The target is the DUF2750 domain-containing protein from Aliivibrio.

Target sequence: MSKLTSDTQANLELFISETKETQLVWSLYNEDGWISVESTEFENSEVMPFWSNKEDAAFHNVEEWADFEVTEIPLDIFVEDWLITLSEDGVLVGTNWNQQLEGKEVEASDLAKLYL

Starting minibinder sequence: PSEEELRRAYEEVMRGLLIRVGRKAAKRLIAIAEKGPAVEEVRALVEAFADYLENGEDVEELREIVIAMLDLFAEHPGVPGPSEGFDFEYDKRQ

A model of the two together, with the target as the first chain:
Amino acid sequence: MSKLTSDTQANLELFISETKETQLVWSLYNEDGWISVESTEFENSEVMPFWSNKEDAAFHNVEEWADFEVTEIPLDIFVEDWLITLSEDGVLVGTNWNQQLEGKEVEASDLAKLYL
Amino acid sequence: PSEEELRRAYEEVMRGLLIRVGRKAAKRLIAIAEKGPAVEEVRALVEAFADYLENGEDVEELREIVIAMLDLFAEHPGVPGPSEGFDFEYDKRQ
């Protein structure tokens, strides 16, 4: 059963604790690449969503996102490669968006600091 | 294992992660400095990182250097790296 709620700060805290515990990050991947969407908070910004467990990512693998595959990323690779690259590219990170796709859009470098 | 042994082991794991993040950050910051006005700040951080790699032992010193590098990214978002294939497009090939 999902622990995600409408409390997006709590969902971010869960993202950190669960990924540290499992050493895995999850998102959706297909032949065109990893999922990204336009930010609802910031104009002209892309957001890539990630989840701290497989089931919470898999919930969204339906309808317009059915073409994706729920795919794991090792945490050390996520922090050292992904977050640095996303920060350089100005791409925001969605952390544990709930079943209504509510959640924080954070700067990738700020997220990386929470693991250091 | 003693409390001291556990702390030392944790520090070694964190040192490894910080070094890998620092190497990536330094490479990207050098590219940013070649294109913008942050040359002095980048030079100072890259020099501090290089000095740590030669002689540093204190993981908190390393953490401070790497955090400062990441803070500098926040001041200069959206500056691309020198390579043609960005890292998130790199993942499409896996």
């Amino acid at each position: 059963m999902s622990k995600l709620t409408s409390d997006t700060q709590a969902n971010l805290e869960l993202f950190i604790s669960e990924t540290k515990e499992t050493q895995l990050v999850w998102s959706l991947y297909n032949e065109d690449g990893w999922i990204s969407v336009e930010s609802t908070e910031f104009e002209n910004s892309e957001v890539m969503p990630f989840w701290s467990n497989k089931e919470d990512a898999a919930f969204h693998n339906v309808e317009e996102w059915a073409d994706f595959e729920v795919t794991e990323i090792p945490l050390d690779i996520f922090v050292e490669d992904w977050l640095i690259t996303l920060s350089e590219d100005g791409v925001l990170v969605g952390t544990n968006w709930n079943q209504q796709l509510e959640g924080k859009e954070v700067e990738a470098s700020d997220l990386a600091k929470l693991y250091l | 294992p003693s409390e001291e042994e556990l702390r030392r082991a944790y520090e070694e794991v964190m040192r490894g992660l910080l070094i890998r993040v620092g190497r990536k950050a330094a490479k990207r910051l050098i590219a940013i400095a070649e294109k913008g006005p942050a040359v002095e700040e980048v030079r100072a951080l890259v020099e501090a990182f290089a000095d740590y790699l030669e002689n540093g032992e204190d993981v908190e010193e390393l953490r401070e250097i790497v955090i400062a590098m990441l803070d500098l990214f926040a001041e200069h978002p959206g500056v691309p790296g020198p390579s043609e294939g960005f890292d998130f497009e790199y993942d499409k090939r896996q």

All structures and effects described here are computed predictions, and none has been confirmed by experiment.

The first step is L17→R in binder helix 1, where the leucine rests against the target's C-terminal L116. In this binder, the mutation is predicted to boost binding, and it enters the baseline. The arginine keeps the L116 contact, forms salt bridges with target D76 and E80, and hydrogen-bonds to the backbone of target Y115. Its long stem probably stands in for the leucine while its charged tip satisfies the neighbouring acids.

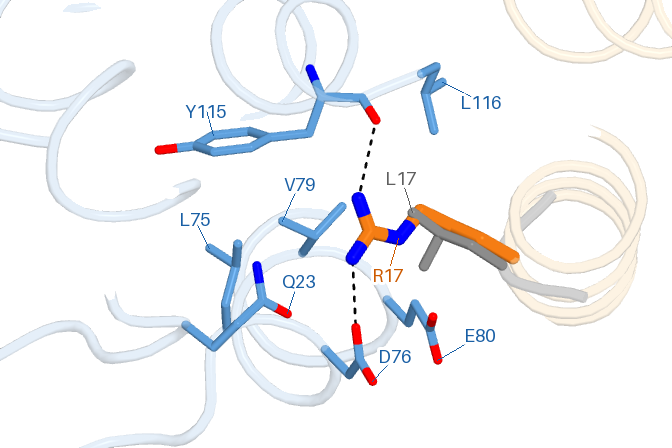
L17→R, with the old side chain in gray, the new one in orange, and target residues including D76, E80, Y115 and L116 in blue. In every panel, a dashed line is a polar contact in that particular model; some don't hold up in repeat predictions, and the text doesn't count them.

F88→R replaces a phenylalanine in the binder's C-terminal tail that lies against target W82, T85 and L86. I'd call it neutral for predicted binding, and the baseline stands. The pose shifts, leaving the arginine only grazing target S36, which suggests that the aromatic contacts are dispensable.

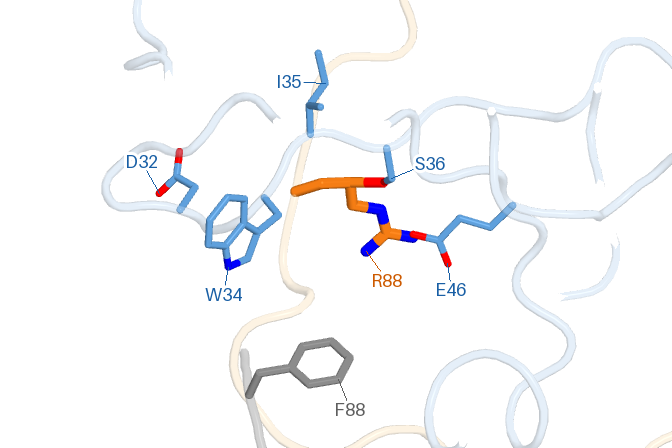
F88→R near target W34 and S36, with the old binder overlaid on the new pose.

D91→K reverses the charge of a tail residue in faint contact with target W34. For this variant, predicted affinity stays level with the baseline, and the mutation is not kept. The lysine just brushes target G33 and W34, so neither charge appears to find a partner.

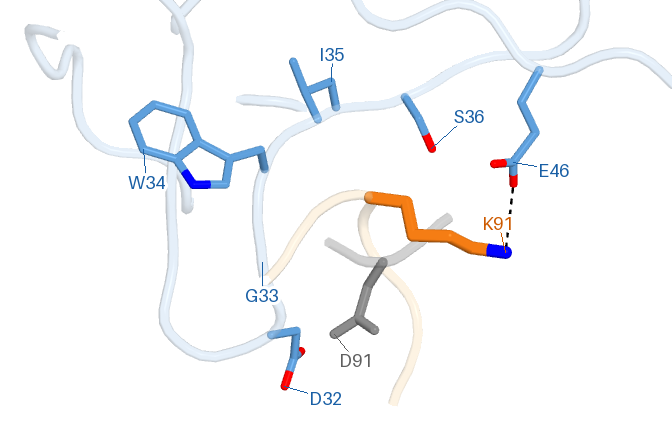
D91→K beside target D32, G33 and W34.

E89→V changes a tail glutamate that scarcely reaches target Y29. In this binder, it does not alter modelled binding and is set aside. In a shifted pose, the valine meets target D32, G33 and F68, and its backbone hydrogen-bonds to that of target W34. Other tail contacts form and break, so the gains may be offset.

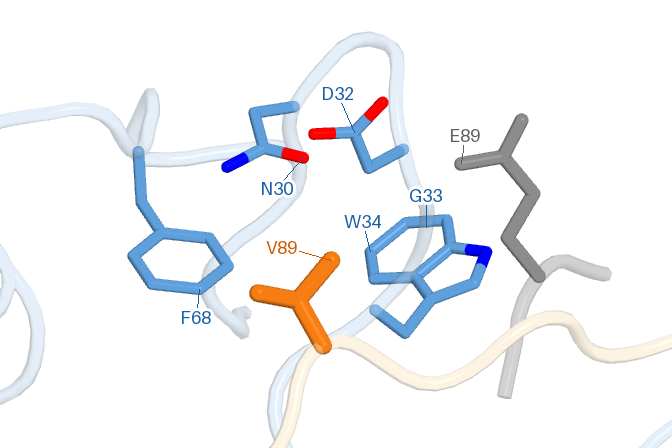
E89→V among target D32, G33, W34 and F68, with the old binder overlaid on the new pose.

L18→F/R20→P alters helix 1, where L18 contacts target L116 and R20 forms a salt bridge with target E80. I'd call the pair a heavy loser for predicted binding, and it is dropped. The binder can no longer be placed reliably. Proline removes a charge and probably distorts the helix, while phenylalanine may crowd its site, but their effects cannot be separated.

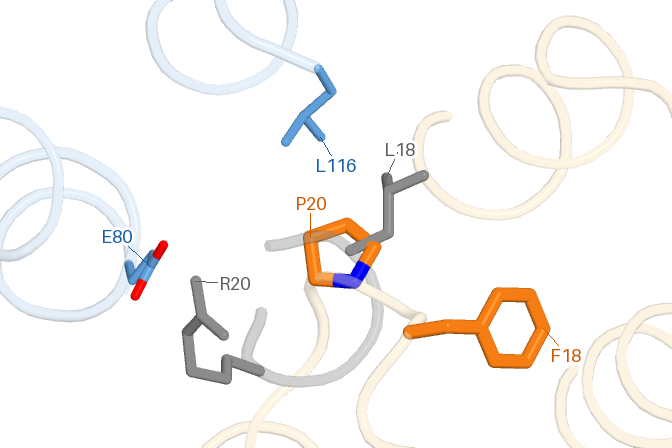
L18→F/R20→P near target E80 and L116, with the variant overlaid on the earlier pose.

R17→E changes the binder arginine that pairs with target D76 and E80. For this variant, predicted affinity falls far below the baseline, so arginine stays. No dependable pose emerges. Repulsion from the two acids is the likely cause, consistent with the order at this position: positive is best, uncharged intermediate and negative worst.

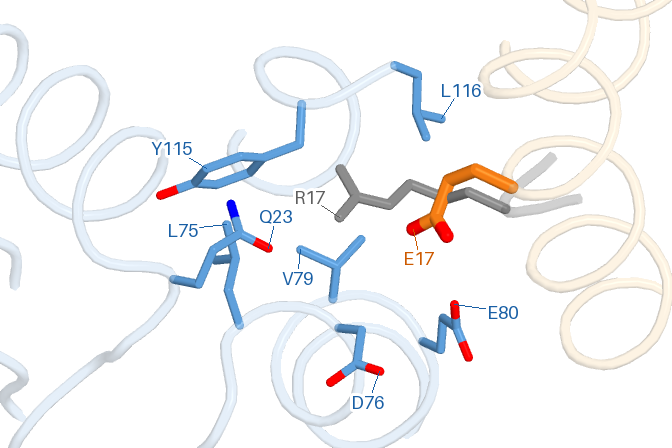
R17→E with target D76, E80, Y115 and L116.

R17→L/Y90→W replaces the same arginine along with a tail tyrosine that has no stable target contact. In this binder, the pair reduces predicted binding and is rejected. The pose shifts, the leucine touches only target L116, and the tryptophan finds no lasting partner. The lost salt bridges probably explain the decline, since the first step compares leucine and arginine in isolation.

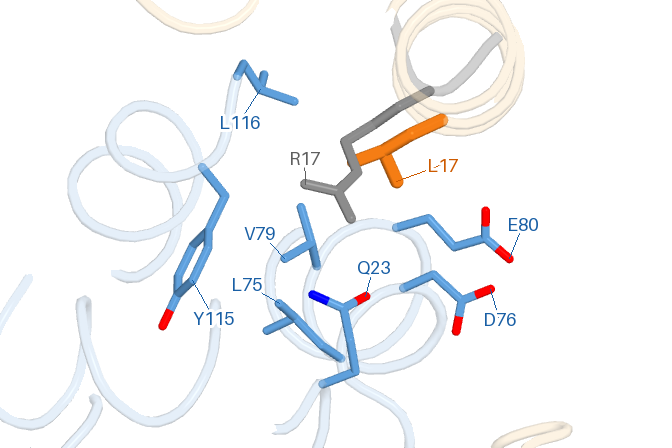
R17→L with target D76, E80, Y115 and L116.

E89→D shortens the tail glutamate that grazes target Y29. I'd call it neutral for modelled binding, and it is not retained. The pose moves and the aspartate holds no consistent contact, again suggesting that this position contributes little.

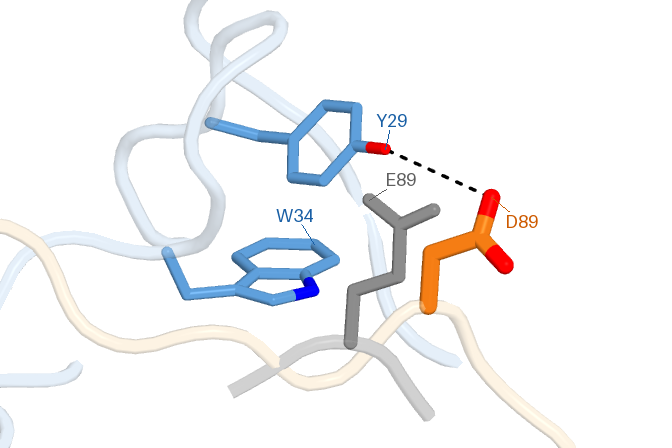
E89→D near target Y29 and W34.

Q94→W enlarges the binder's C-terminal residue, which has no settled contact with the target. For this variant, expected affinity stays level, and the baseline is unchanged. The tryptophan is equally unengaged, and its extra surface presumably offers nothing without a partner.

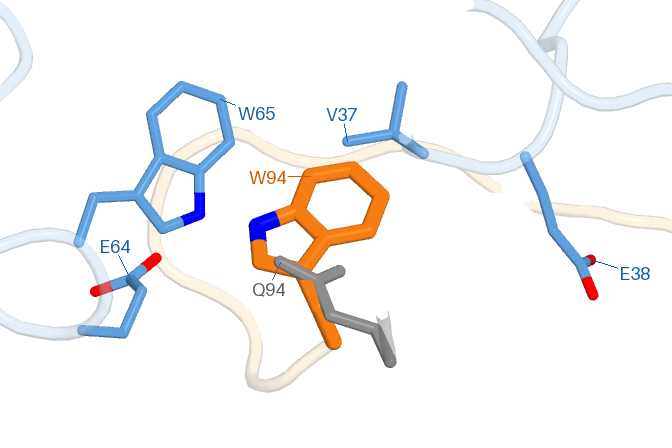
Q94→W with target V37, E38, E64 and W65.

R63→K/R93→K exchanges two binder arginines. R63, in helix 3, leans on target L116 and hydrogen-bonds to its backbone, whereas R93 in the tail has no regular partner. In this binder, the pair does not alter predicted binding and is not adopted. Binder K63 only skims L116, K93 stays free, and I67 loses its own contact with that target leucine. The contacts do not explain why these losses are tolerated.

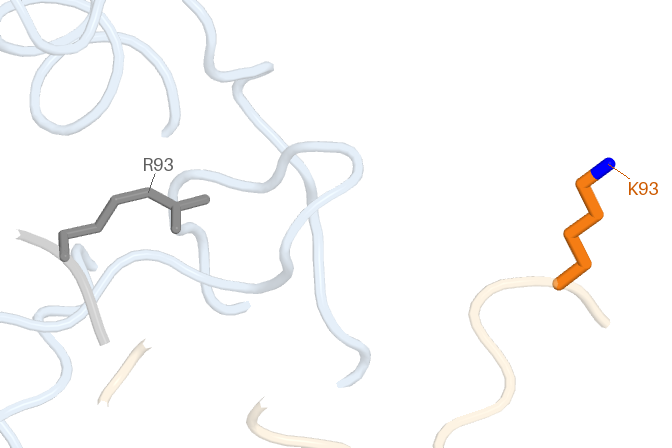
R93→K, with the old binder overlaid on the new pose and no target residue near enough to draw.

R63→K alone isolates the change at the helix 3 arginine that holds target L116. I'd call it a loser for predicted binding, and the baseline keeps arginine. The hydrogen bond and the contact from binder I67 vanish again, and now the pose shifts and the tail loses contacts with target L86 and D89. Lysine may reach the target's terminus less well, but the neutral double mutant leaves that explanation uncertain.

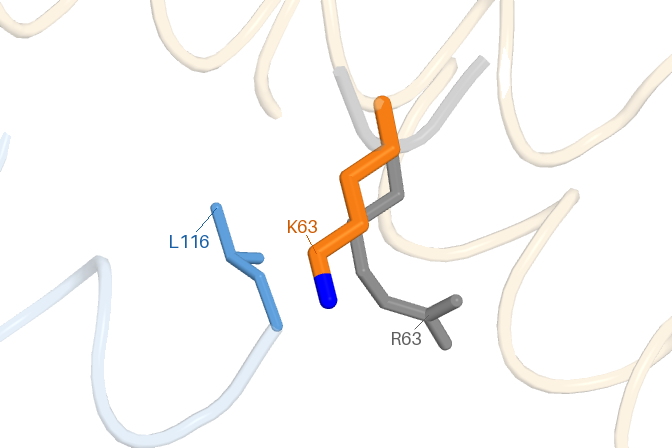
R63→K beside target L116.

E89→Y places an aromatic ring at the tail position that lightly touches target Y29. For this variant, computed affinity stays level with the baseline, and the mutation is left out. The pose shifts and the tyrosine makes no persistent contact. With glutamate, valine, aspartate and tyrosine all comparable, the position appears permissive.

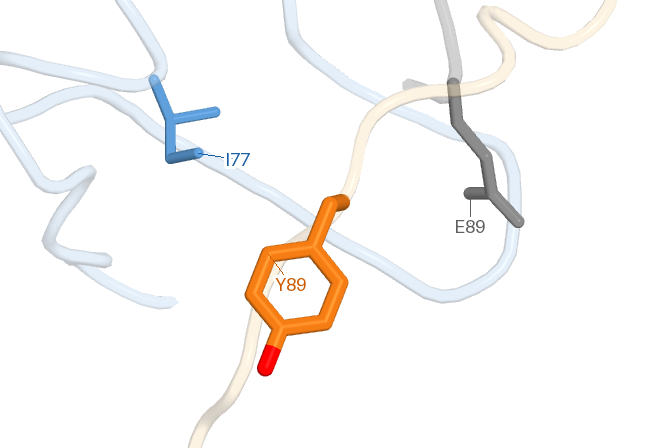
E89→Y near target I77, with the old binder overlaid on the new pose.

D87→G/K92→I removes two tail charges, neither of which steadily engages the target. In this binder, the pair leaves predicted binding unaltered and is not carried forward. In a shifted pose, the glycine brushes target G33 and W34 and the isoleucine rests on target W65. Any benefit may be cancelled as binder F88 loses contacts and binder E89 approaches the like-charged target E46.

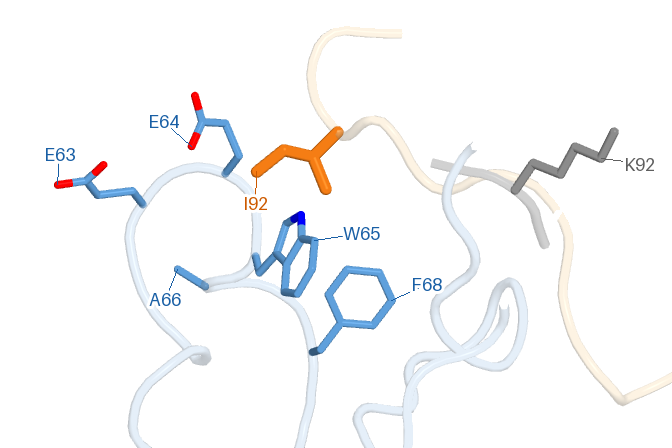
K92→I near target E64, W65 and F68, with the old binder overlaid on the new pose.

F73→L trims a helix 3 phenylalanine that sits against target I84 and S87. I'd call it a big winner for predicted binding, and it joins the baseline. The leucine itself only grazes target S87 and S109, but its neighbours gain: binder L70 meets target S109, the backbone of binder A74 hydrogen-bonds to that serine, and binder G78 forms a backbone hydrogen bond with target S87. The smaller side chain plausibly lets the helix settle closer.

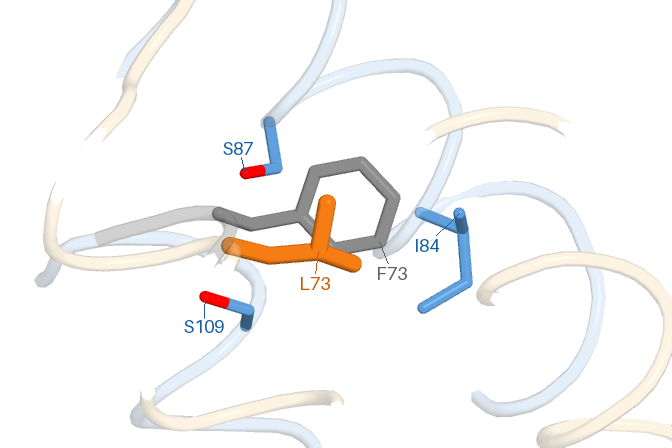
F73→L with target I84, S87 and S109.

K24→F replaces a helix 1 lysine that lies along target D81 and I84 and forms a salt bridge with D81. For this variant, predicted affinity falls relative to the baseline, so lysine remains. The ring touches both residues but cannot pair with the acid, and helix 3 loses contacts with target S109 and A112. Packing alone seems a poor substitute for the charge.

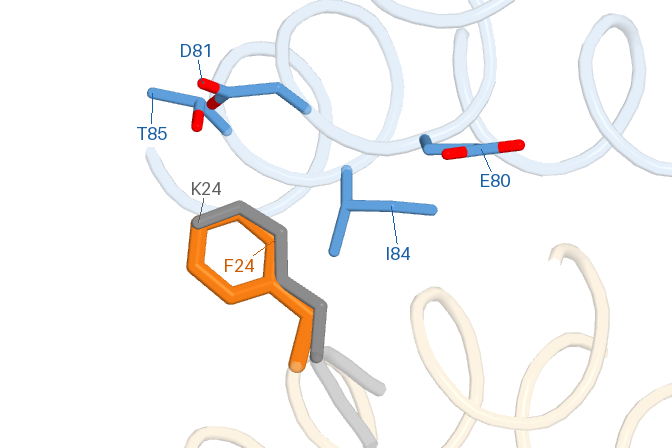
K24→F with target E80, D81, I84 and T85.

V21→R/Y90→R changes a helix 1 valine that contacts target E80 and the tail tyrosine, which still lacks a stable partner. In this binder, the pair sharply reduces predicted binding and is discarded. There is no trustworthy pose to inspect. Arginine may be too large for the valine's place in the interface despite the nearby acid, although the tail mutation could also contribute.

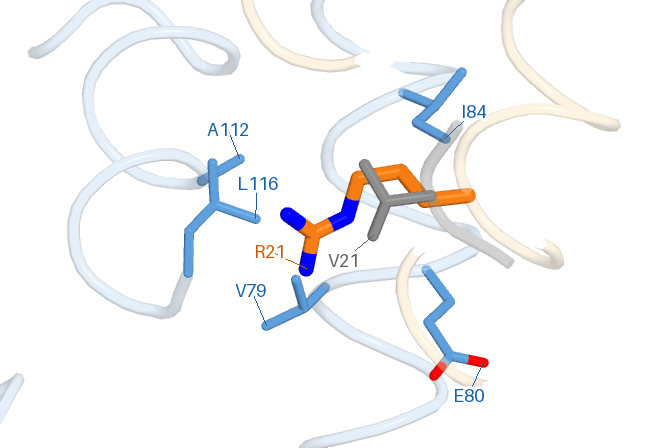
V21→R among target V79, E80, I84, A112 and L116.

R28→Y/D91→P replaces a helix 1 arginine resting on target E88 and a tail aspartate with no steady contact in this baseline. I'd call the pair a winner for predicted binding, and both mutations are carried forward. The tyrosine spreads across target I84, T85 and E88 and hydrogen-bonds to T85, while the proline just reaches target Y29. As the pose shifts, binder V21 gains target I84 and binder L73 and G78 engage target E88, though binder L70 loses contacts. The ring's broad packing is a plausible cause, but proline may also help by stiffening the tail.

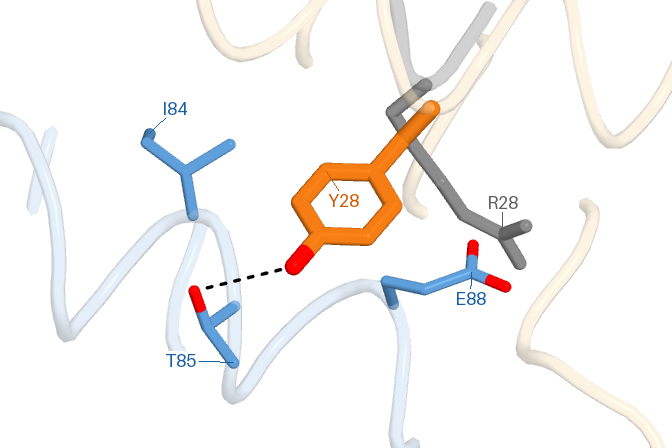
R28→Y with target I84, T85 and E88.

Y28→F removes the hydroxyl through which the binder tyrosine bonds to target T85. For this variant, modelled affinity stays level, and the baseline keeps tyrosine. Despite a shift in pose, the phenylalanine still covers target I84, T85 and E88, suggesting that the hydrogen bond adds little.

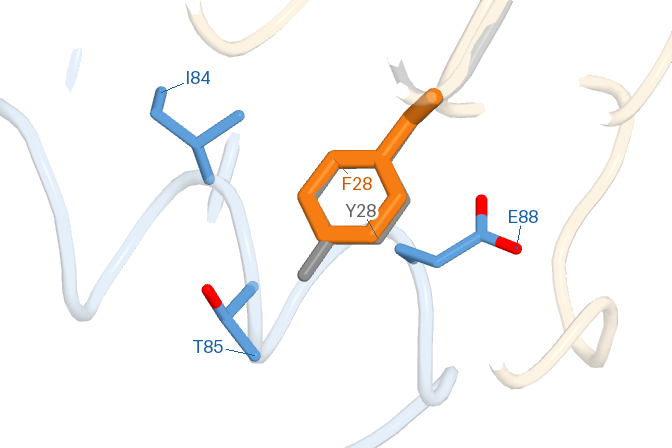
Y28→F with target I84, T85 and E88.

S83→K adds a positive charge at a binder loop position in marginal contact with target D89. In this binder, it does not alter predicted binding and is not kept. The lysine's contact is just as faint and no salt bridge forms, perhaps because the loop does not hold it in place.

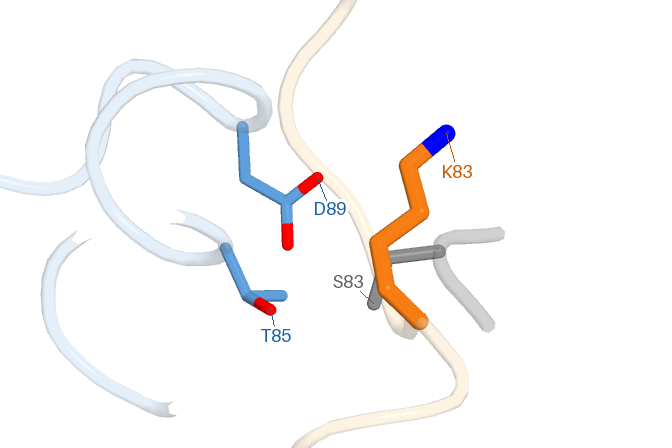
S83→K near target T85 and D89.

The best design overall carries L17→R/R28→Y/F73→L/D91→P. Its interface is modelled with confidence, and it is predicted to bind far better than the starting design.

Final sequence: PSEEELRRAYEEVMRGRLIRVGRKAAKYLIAIAEKGPAVEEVRALVEAFADYLENGEDVEELREIVIAMLDLLAEHPGVPGPSEGFDFEYPKRQ

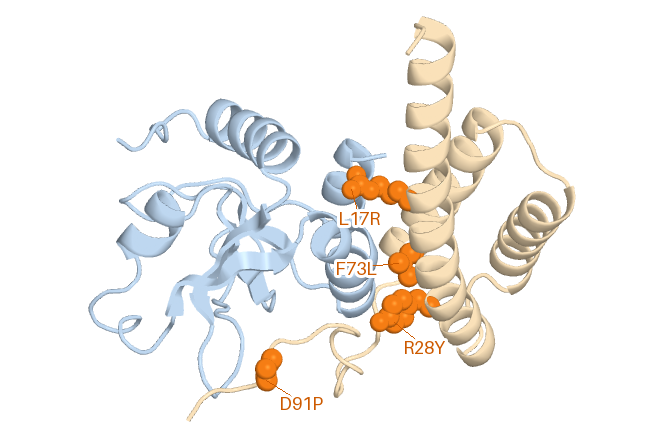
The final complex, with the target in pale blue, the binder in pale orange and the side chains that differ from the start as orange spheres.

The predictions favor a binder whose helix 1 presents long, positive side chains to the target's acidic patch: R17 to target D76 and E80, R20 to target E80, and K24 to target D81. The evidence is clearest at binder positions 17 and 24. Nonpolar binder residues complete this face, with M14 and L18 on target L116 and a compact V21 against target E80 and I84. At binder position 28, tyrosine and phenylalanine serve about equally over target I84, T85 and E88, although the gain over arginine is seen only together with P91.

On helix 3, the predictions strongly favor leucine over phenylalanine at position 73, while binder I67, L70 and D71 engage target K113 and the backbone of nearby G78 bonds to target E88. Arginine is the safer choice at binder position 63, on mixed evidence. The tail contacts the target in the final model, notably through F86, F88 and Y90, yet mutations confined to it leave predicted binding about the same. The changes to avoid are an acid or a leucine at binder position 17, phenylalanine in place of the charge at 24 and, judging only from paired mutations, proline or added bulk at positions 18, 20 and 21 along the contact face of helix 1.